Designing a minibinder for a CO dehydrogenase flavoprotein C-terminal domain

The surface this binder covers is a largely hydrophobic sheet face and the extended N-terminal strand beside it. It belongs to the CO dehydrogenase flavoprotein C-terminal domain-containing protein of an Acidimicrobiaceae bacterium. The 67-residue binder lays its first helix across the sheet and pairs two strands with the target's N-terminal one. All structures and binding outcomes here are predicted, not measured.

Target sequence: MLTEVRVPKLPNAKWSFQKFNRRAQDWAIVGASIVCDDDHAGVGLVNMHSVPFRSEAVESALLSGASSEEAGDLAADGTEAPSDLNASKDYREHLARVLVRRGLQEAGI

Starting binder: SSDEAYEAAKALALFMQALEEAGIDIDDVFEGLDDDDENYLIFSGFTEEQAEKLKKKDGPFEIRIKQ

Folding the sequences together gives this model.
Amino acid sequence: MLTEVRVPKLPNAKWSFQKFNRRAQDWAIVGASIVCDDDHAGVGLVNMHSVPFRSEAVESALLSGASSEEAGDLAADGTEAPSDLNASKDYREHLARVLVRRGLQEAGI
Amino acid sequence: SSDEAYEAAKALALFMQALEEAGIDIDDVFEGLDDDDENYLIFSGFTEEQAEKLKKKDGPFEIRIKQ
Repeated sequence: MLTEVRVPKLPNAKWSFQKFNRRAQDWAIVGASIVCDDDHAGVGLVNMHSVPFRSEAVESALLSGASSEEAGDLAADGTEAPSDLNASKDYREHLARVLVRRGLQEAGI
Repeated sequence: SSDEAYEAAKALALFMQALEEAGIDIDDVFEGLDDDDENYLIFSGFTEEQAEKLKKKDGPFEIRIKQ
């Protein structure tokens, strides 16, 4: 029996998913998903809020021509990251910035 | 539109989160990726047990089982 999972994509867009785990088999502390083309930008964060969080700040920066560093610096804007046994709020915010920057660089954006 | 780009980014993020909740190694999943389809990222190579765990997750991704 063959099983597939189909995840909707934006045709011809570049994409990336970045995550950070404390240990290889642990769930991600933060994850960042990026879909981008010349005229469109979609950026989502997981584990920075109780539900997937849309980073409109990063999206807007990308559409204005920001570098991966400039856009990544905005990754935590508007989030409500939890502070728990796995990571502090400040650490999660730092990870979001790093992961968005890396994701943009890896996708060639 | 950027709303469509975000919906695709959200779908990918929710899929990855579902994989983690099901105990499926994300790195192994990317080995089965087919990015040639115009409208979908297609991931394959799941066992029936893994597929059943993923079916229980809510998300804008499609699970297909073929014989």

Each mutant is built on, and compared with, the working design, meaning the best so far. Substitutions always refer to the binder.

Problem: What does R64E+I65N, in the binder's second strand, do?

Solution: Predicted affinity holds about level, so the starting binder remains the working design. E64 turns a like-charge pairing with target R6 into a salt bridge, but sits near the negative target E4. N65 keeps the contact with target M1 and hydrogen-bonds to target T3. Trading one repulsion for another may leave little net gain.

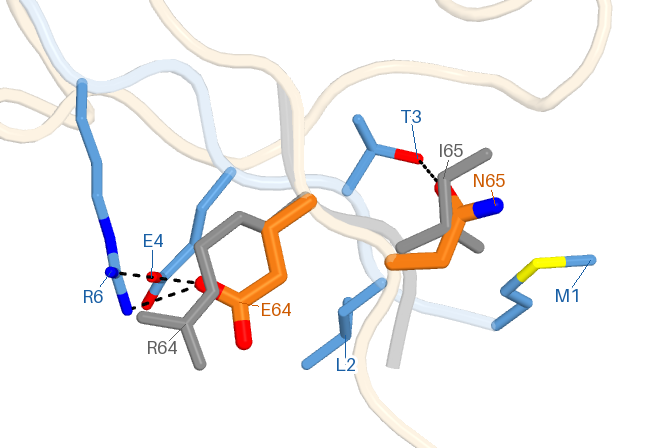
R64E+I65N near target M1, T3, E4 and R6, with old side chains gray, new ones orange and target residues blue. The close-ups each come from a single predicted structure, whose polar contacts are dashed; the text goes by what most predictions agree on, which may be fewer bonds.

Problem: How does A13L+K66E, in the first helix and second strand, fare?

Solution: Predicted affinity rises, and this becomes the working design. A13 only grazes the sheet, whereas L13 nestles against target F17, A32, S33, G44, L45 and V46. E66 removes a positive charge near target R6 and shifts its backbone pairing from target L2 to M1. Filling a hydrophobic hollow and easing repulsion could both contribute.

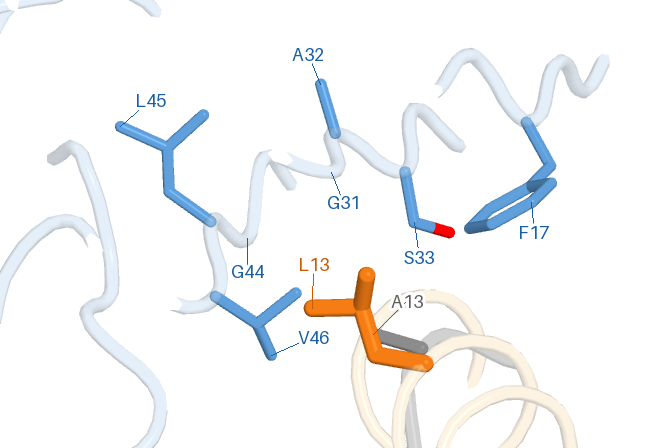
A13L among target F17, S33, G44 and V46.

Problem: What follows from the loop substitutions D25F+E38L?

Solution: The mutant is far less likely to bind, by the model, and is dropped. F25 finds target Q25 and the L38 backbone bonds to target K9, where the old residues hardly touched the target. However, binder I26 loses target K19 and binder F30 loses target W15. Replacing two loop acids with greasy residues may unsettle the helix between them.

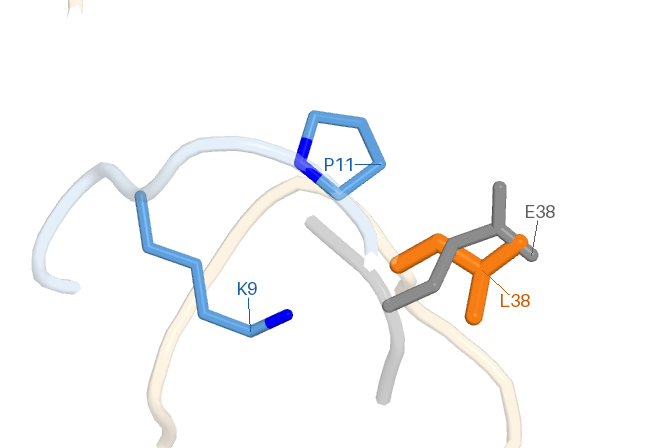
E38L beside target K9 and P11.

Problem: What about D3N+I63H, in the first helix and second strand?

Solution: By the model, binding becomes more likely, and both substitutions are kept. N3 replaces a salt bridge to target R54 with a neutral hydrogen bond, while H63 rests on target L2 as isoleucine did. These small contact changes do not explain the gain.

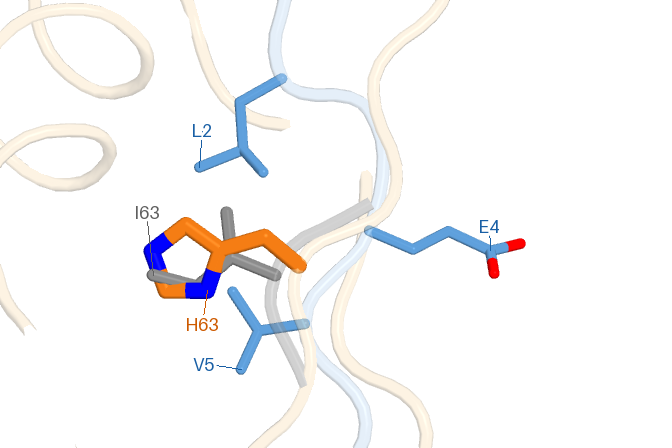
I63H near target L2, E4 and V5.

Problem: How does F61Y+H63V, in and just before the second strand, compare?

Solution: Predicted affinity is essentially unchanged, and the working design stands. Y61 covers target V5 and V7 just as phenylalanine does, and position 63 moves from target L2 to V5. Keeping an aromatic ring over the two valines probably preserves the fit.

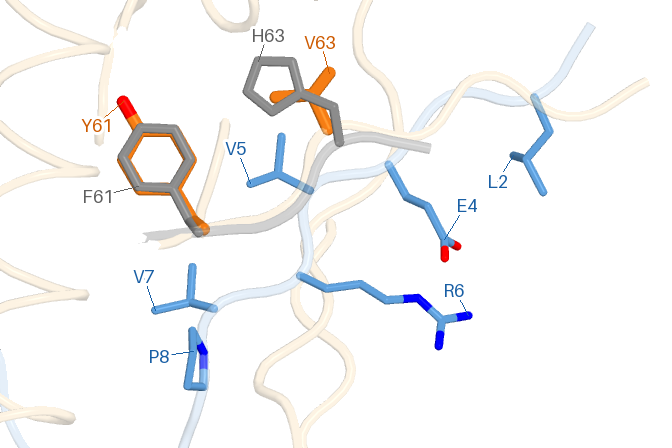
F61Y+H63V along target L2 and E4 to P8.

Problem: What happens with E21K+D28E+D35E, spread over two helices and a loop?

Solution: Predicted affinity falls, so none is kept. K21 still lies on target W27, and position 28 has no lasting target contact in either form. The longer E35 keeps its hydrogen bonds to target K9 and W15 but loses the salt bridge to that lysine. This loss is a plausible cause, though the charge reversal at 21 could also matter.

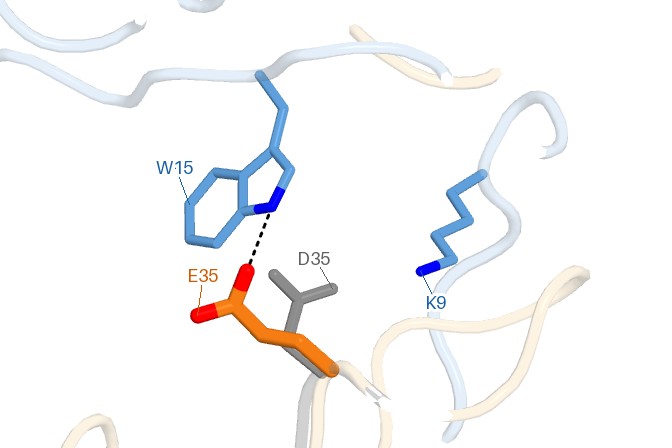
D35E beside target K9 and W15.

Problem: What does E38D+A51L, in a loop and the third helix, bring?

Solution: A steep fall in predicted affinity, and the pair is discarded. The shorter D38 slips off target P11. L51 meets target T3 instead of L2, and binder F46 loses target T3 and E4. The bulkier leucine may disturb how the target's N-terminal strand is seated.

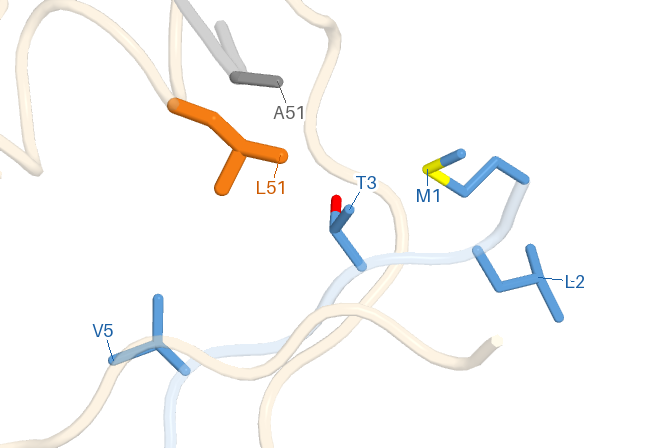
A51L near target M1, L2, T3 and V5.

Problem: How does the model treat L13Y+A51M, in the first and third helices?

Solution: The mutant is less likely to bind, by the model, and the working design stays. Y13 reaches target P52 but gives up target A32 and L45, suggesting that a ring fits this hollow less well than leucine. M51 leaves target L2 for T3 and V5, echoing the shift seen with leucine there.

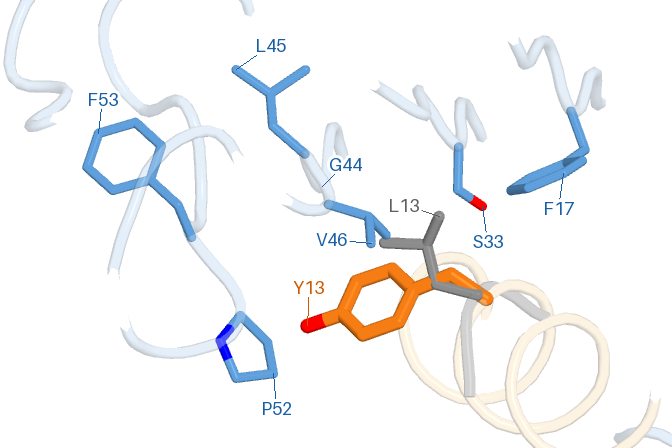
L13Y among target F17, S33, G44, V46 and P52.

Problem: What is the effect of E4R+A8S, early in the first helix?

Solution: Predicted affinity rises, making this the working design. R4 lies along target L10, which glutamate only brushed. S8 retains alanine's contacts with target K9 and V35 and adds a hydrogen bond to the backbone of target P8. Either could help hold this target loop against the helix.

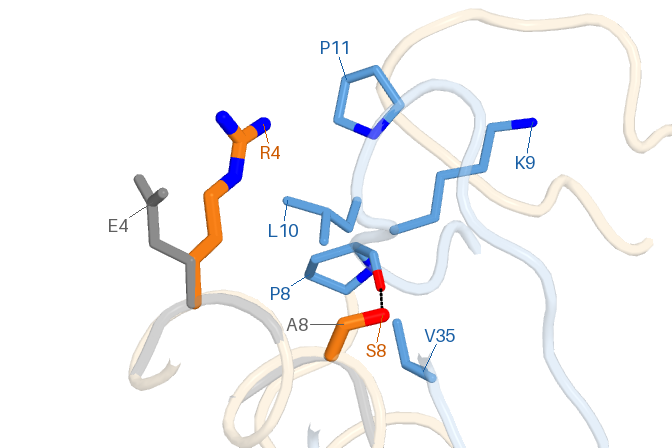
E4R+A8S beside target P8 to P11 and V35.

Problem: Where does N3E+R4M+F43L, in the first helix and first strand, lead?

Solution: Binding becomes much less likely, by the model, and the mutant is set aside. E3 forms a salt bridge with target R54, and M4 still touches target L10. L43 keeps its backbone pairing with target V5, but loses the ring's contact with target V7, which binder L12 also leaves. Thinner hydrophobic cover there may be the cost.

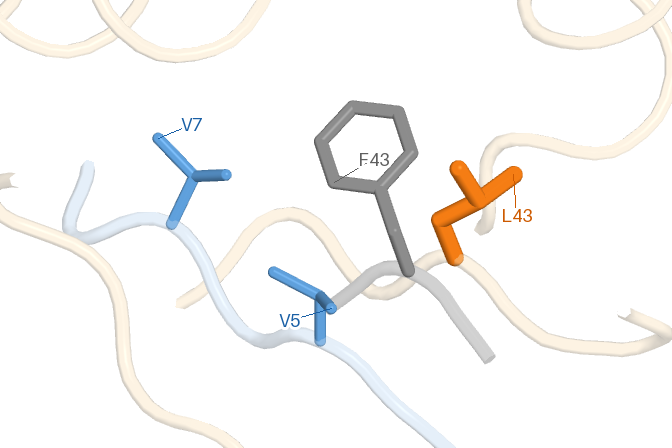
F43L beside target V5 and V7.

Problem: What comes of A9D+L13M, one helical turn apart?

Solution: Predicted affinity drops sharply, so neither is carried forward. A9 sits tight against target S33 and V35, whereas D9 leaves them for target H40 and a salt bridge with target R54. M13 touches just target G44 and P52, and binder S2 and N3 lose their bonds to target R54. A charge in so snug a spot probably displaces the helix.

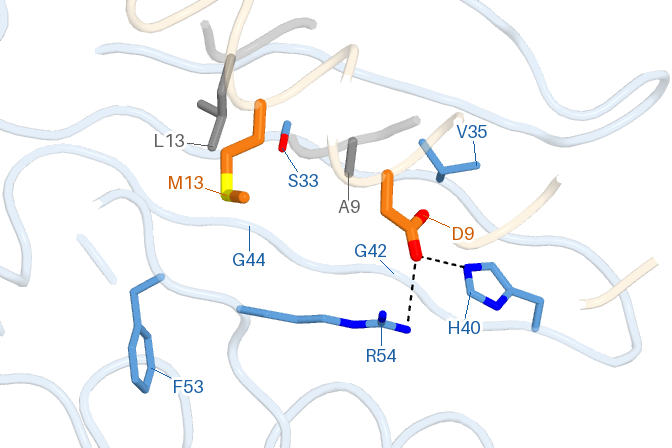
A9D+L13M near target S33, V35, H40, G44 and R54.

Problem: How does Q17E+L33V+L41Y, spanning the first helix, a loop and the first strand, do?

Solution: It is more likely to bind, by the model, and takes over as the working design. E17 settles on target V46, which glutamine scarcely reached, and V33 stays on target W15. Y41 keeps leucine's backbone pairing and its contacts with target K9 and W15, while spreading onto target V7 and P8. The broader ring may help, though the three are not tested separately.

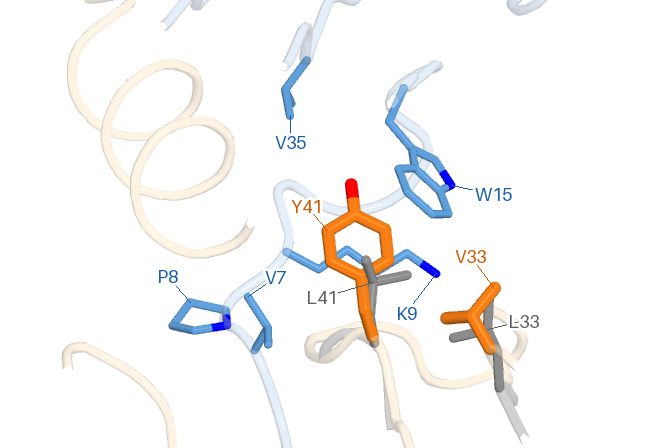
L41Y+L33V near target V7, P8, K9 and W15.

Problem: What does E48D+F61Y, in the third helix and a loop, do?

Solution: Predicted affinity barely moves, and the working design is retained. D48 touches target M1 as glutamate does, and Y61 again covers target V5 and V7. Both conservative substitutions appear to be tolerated.

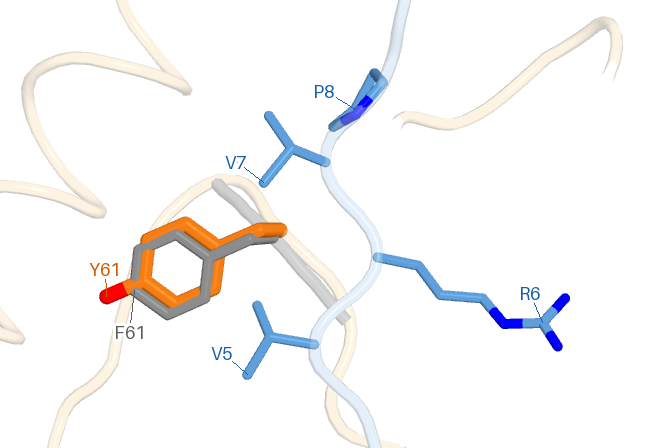
F61Y beside target V5 to P8.

Problem: And F15M+F61Q, in the first helix and that same loop?

Solution: Predicted affinity falls a long way, and the mutant is dropped. Both phenylalanines lie on target V5 and V7. M15 still does, but Q61 makes no stable contact, and binder E62 loses its backbone pairing with target R6. Since tyrosine is tolerated at 61, a large nonpolar ring there seems useful, although M15 may share the blame.

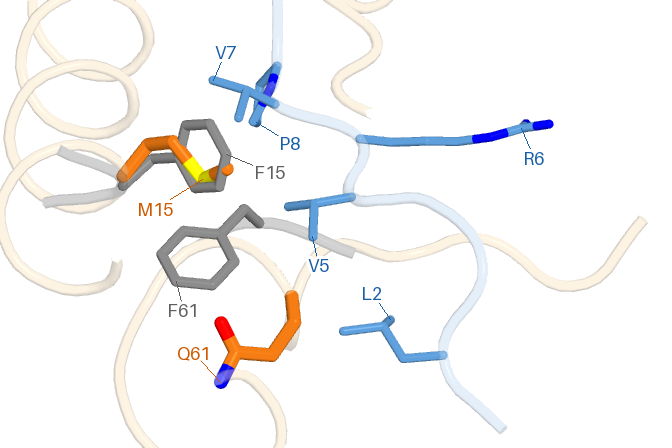
F15M+F61Q near target V5, R6 and V7.

Problem: What results from L12F+F30N+E62Q, in the first two helices and second strand?

Solution: The model makes binding far less likely, so the working design stays. F12 keeps leucine's contacts with target V7 and W15, and Q62 keeps the backbone pairing with target R6. N30 abandons target W15 and F17, both covered by phenylalanine. Uncovering these aromatics is a likely cost, and crowding at 12 could add to it.

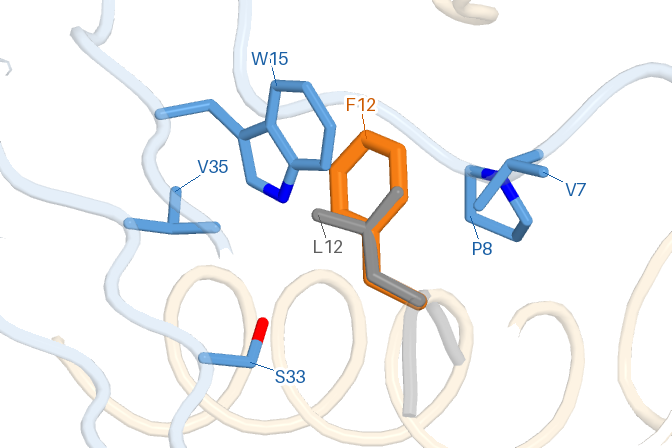
L12F near target V7, W15, S33 and V35.

Problem: How does Y6L+H63F, in the first helix and second strand, compare?

Solution: Predicted affinity is much lower, and neither substitution is kept. Y6 spans target V43, G44, F53 and R54, while L6 reaches only target G42 and R54. Binder S2 and N3 also lose their hydrogen bonds, suggesting that tyrosine steadies the start of the helix. F63 moves from target L2 to V5, a shift tolerated earlier with valine.

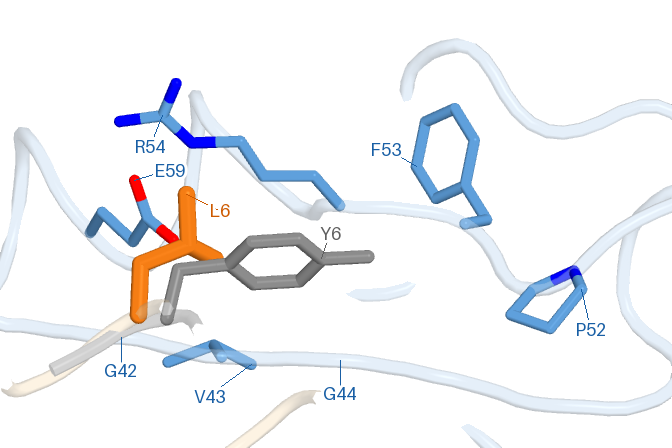
Y6L near target G42, V43, G44, F53 and R54.

The best design overall is the starting binder with D3N+E4R+A8S+A13L+Q17E+L33V+L41Y+I63H+K66E. Its modelled interface is confident, and it is far more likely to bind than the start, by the model.

Final binder: SSNRAYESAKALLLFMEALEEAGIDIDDVFEGVDDDDENYYIFSGFTEEQAEKLKKKDGPFEHRIEQ

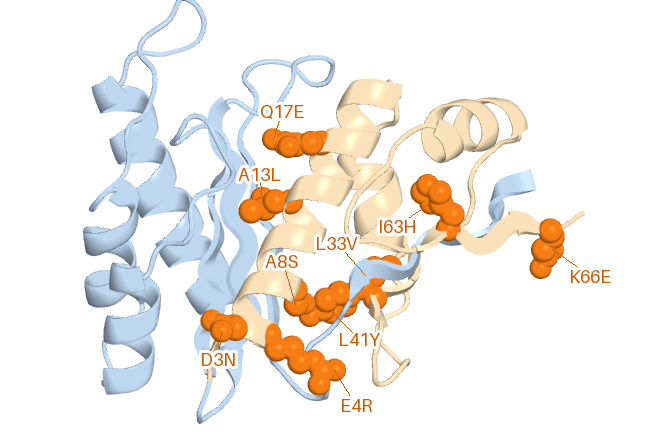
The final complex, with the target pale blue, the binder pale orange and side chains that differ from the start as orange spheres.

Every mutant combines substitutions, so the lessons for single positions are inferences. On the target's sheet face, the predictions favor binder Y6 over target V43 and F53, a small A9 against target S33 and V35, and L13 in the hollow by target F17 and V46. Along the target's N-terminal strand, they favor backbone pairing from binder 41, 43, 62, 64 and 66, with rings at 15, 41, 43 and 61 covering target V5 and V7. Around target P8 to F17, they favor binder R4 and S8 bonding to the loop backbone, D35 pairing with target K9, and F30 shielding target W15 and F17.

The predictions disfavor a charge at binder 9, bulk at 51, replacing L13 with tyrosine or methionine, greasy residues at loop positions 25 and 38, and giving up the interface rings. A new salt bridge does not ensure a predicted gain, especially when hydrophobic packing is lost along with it.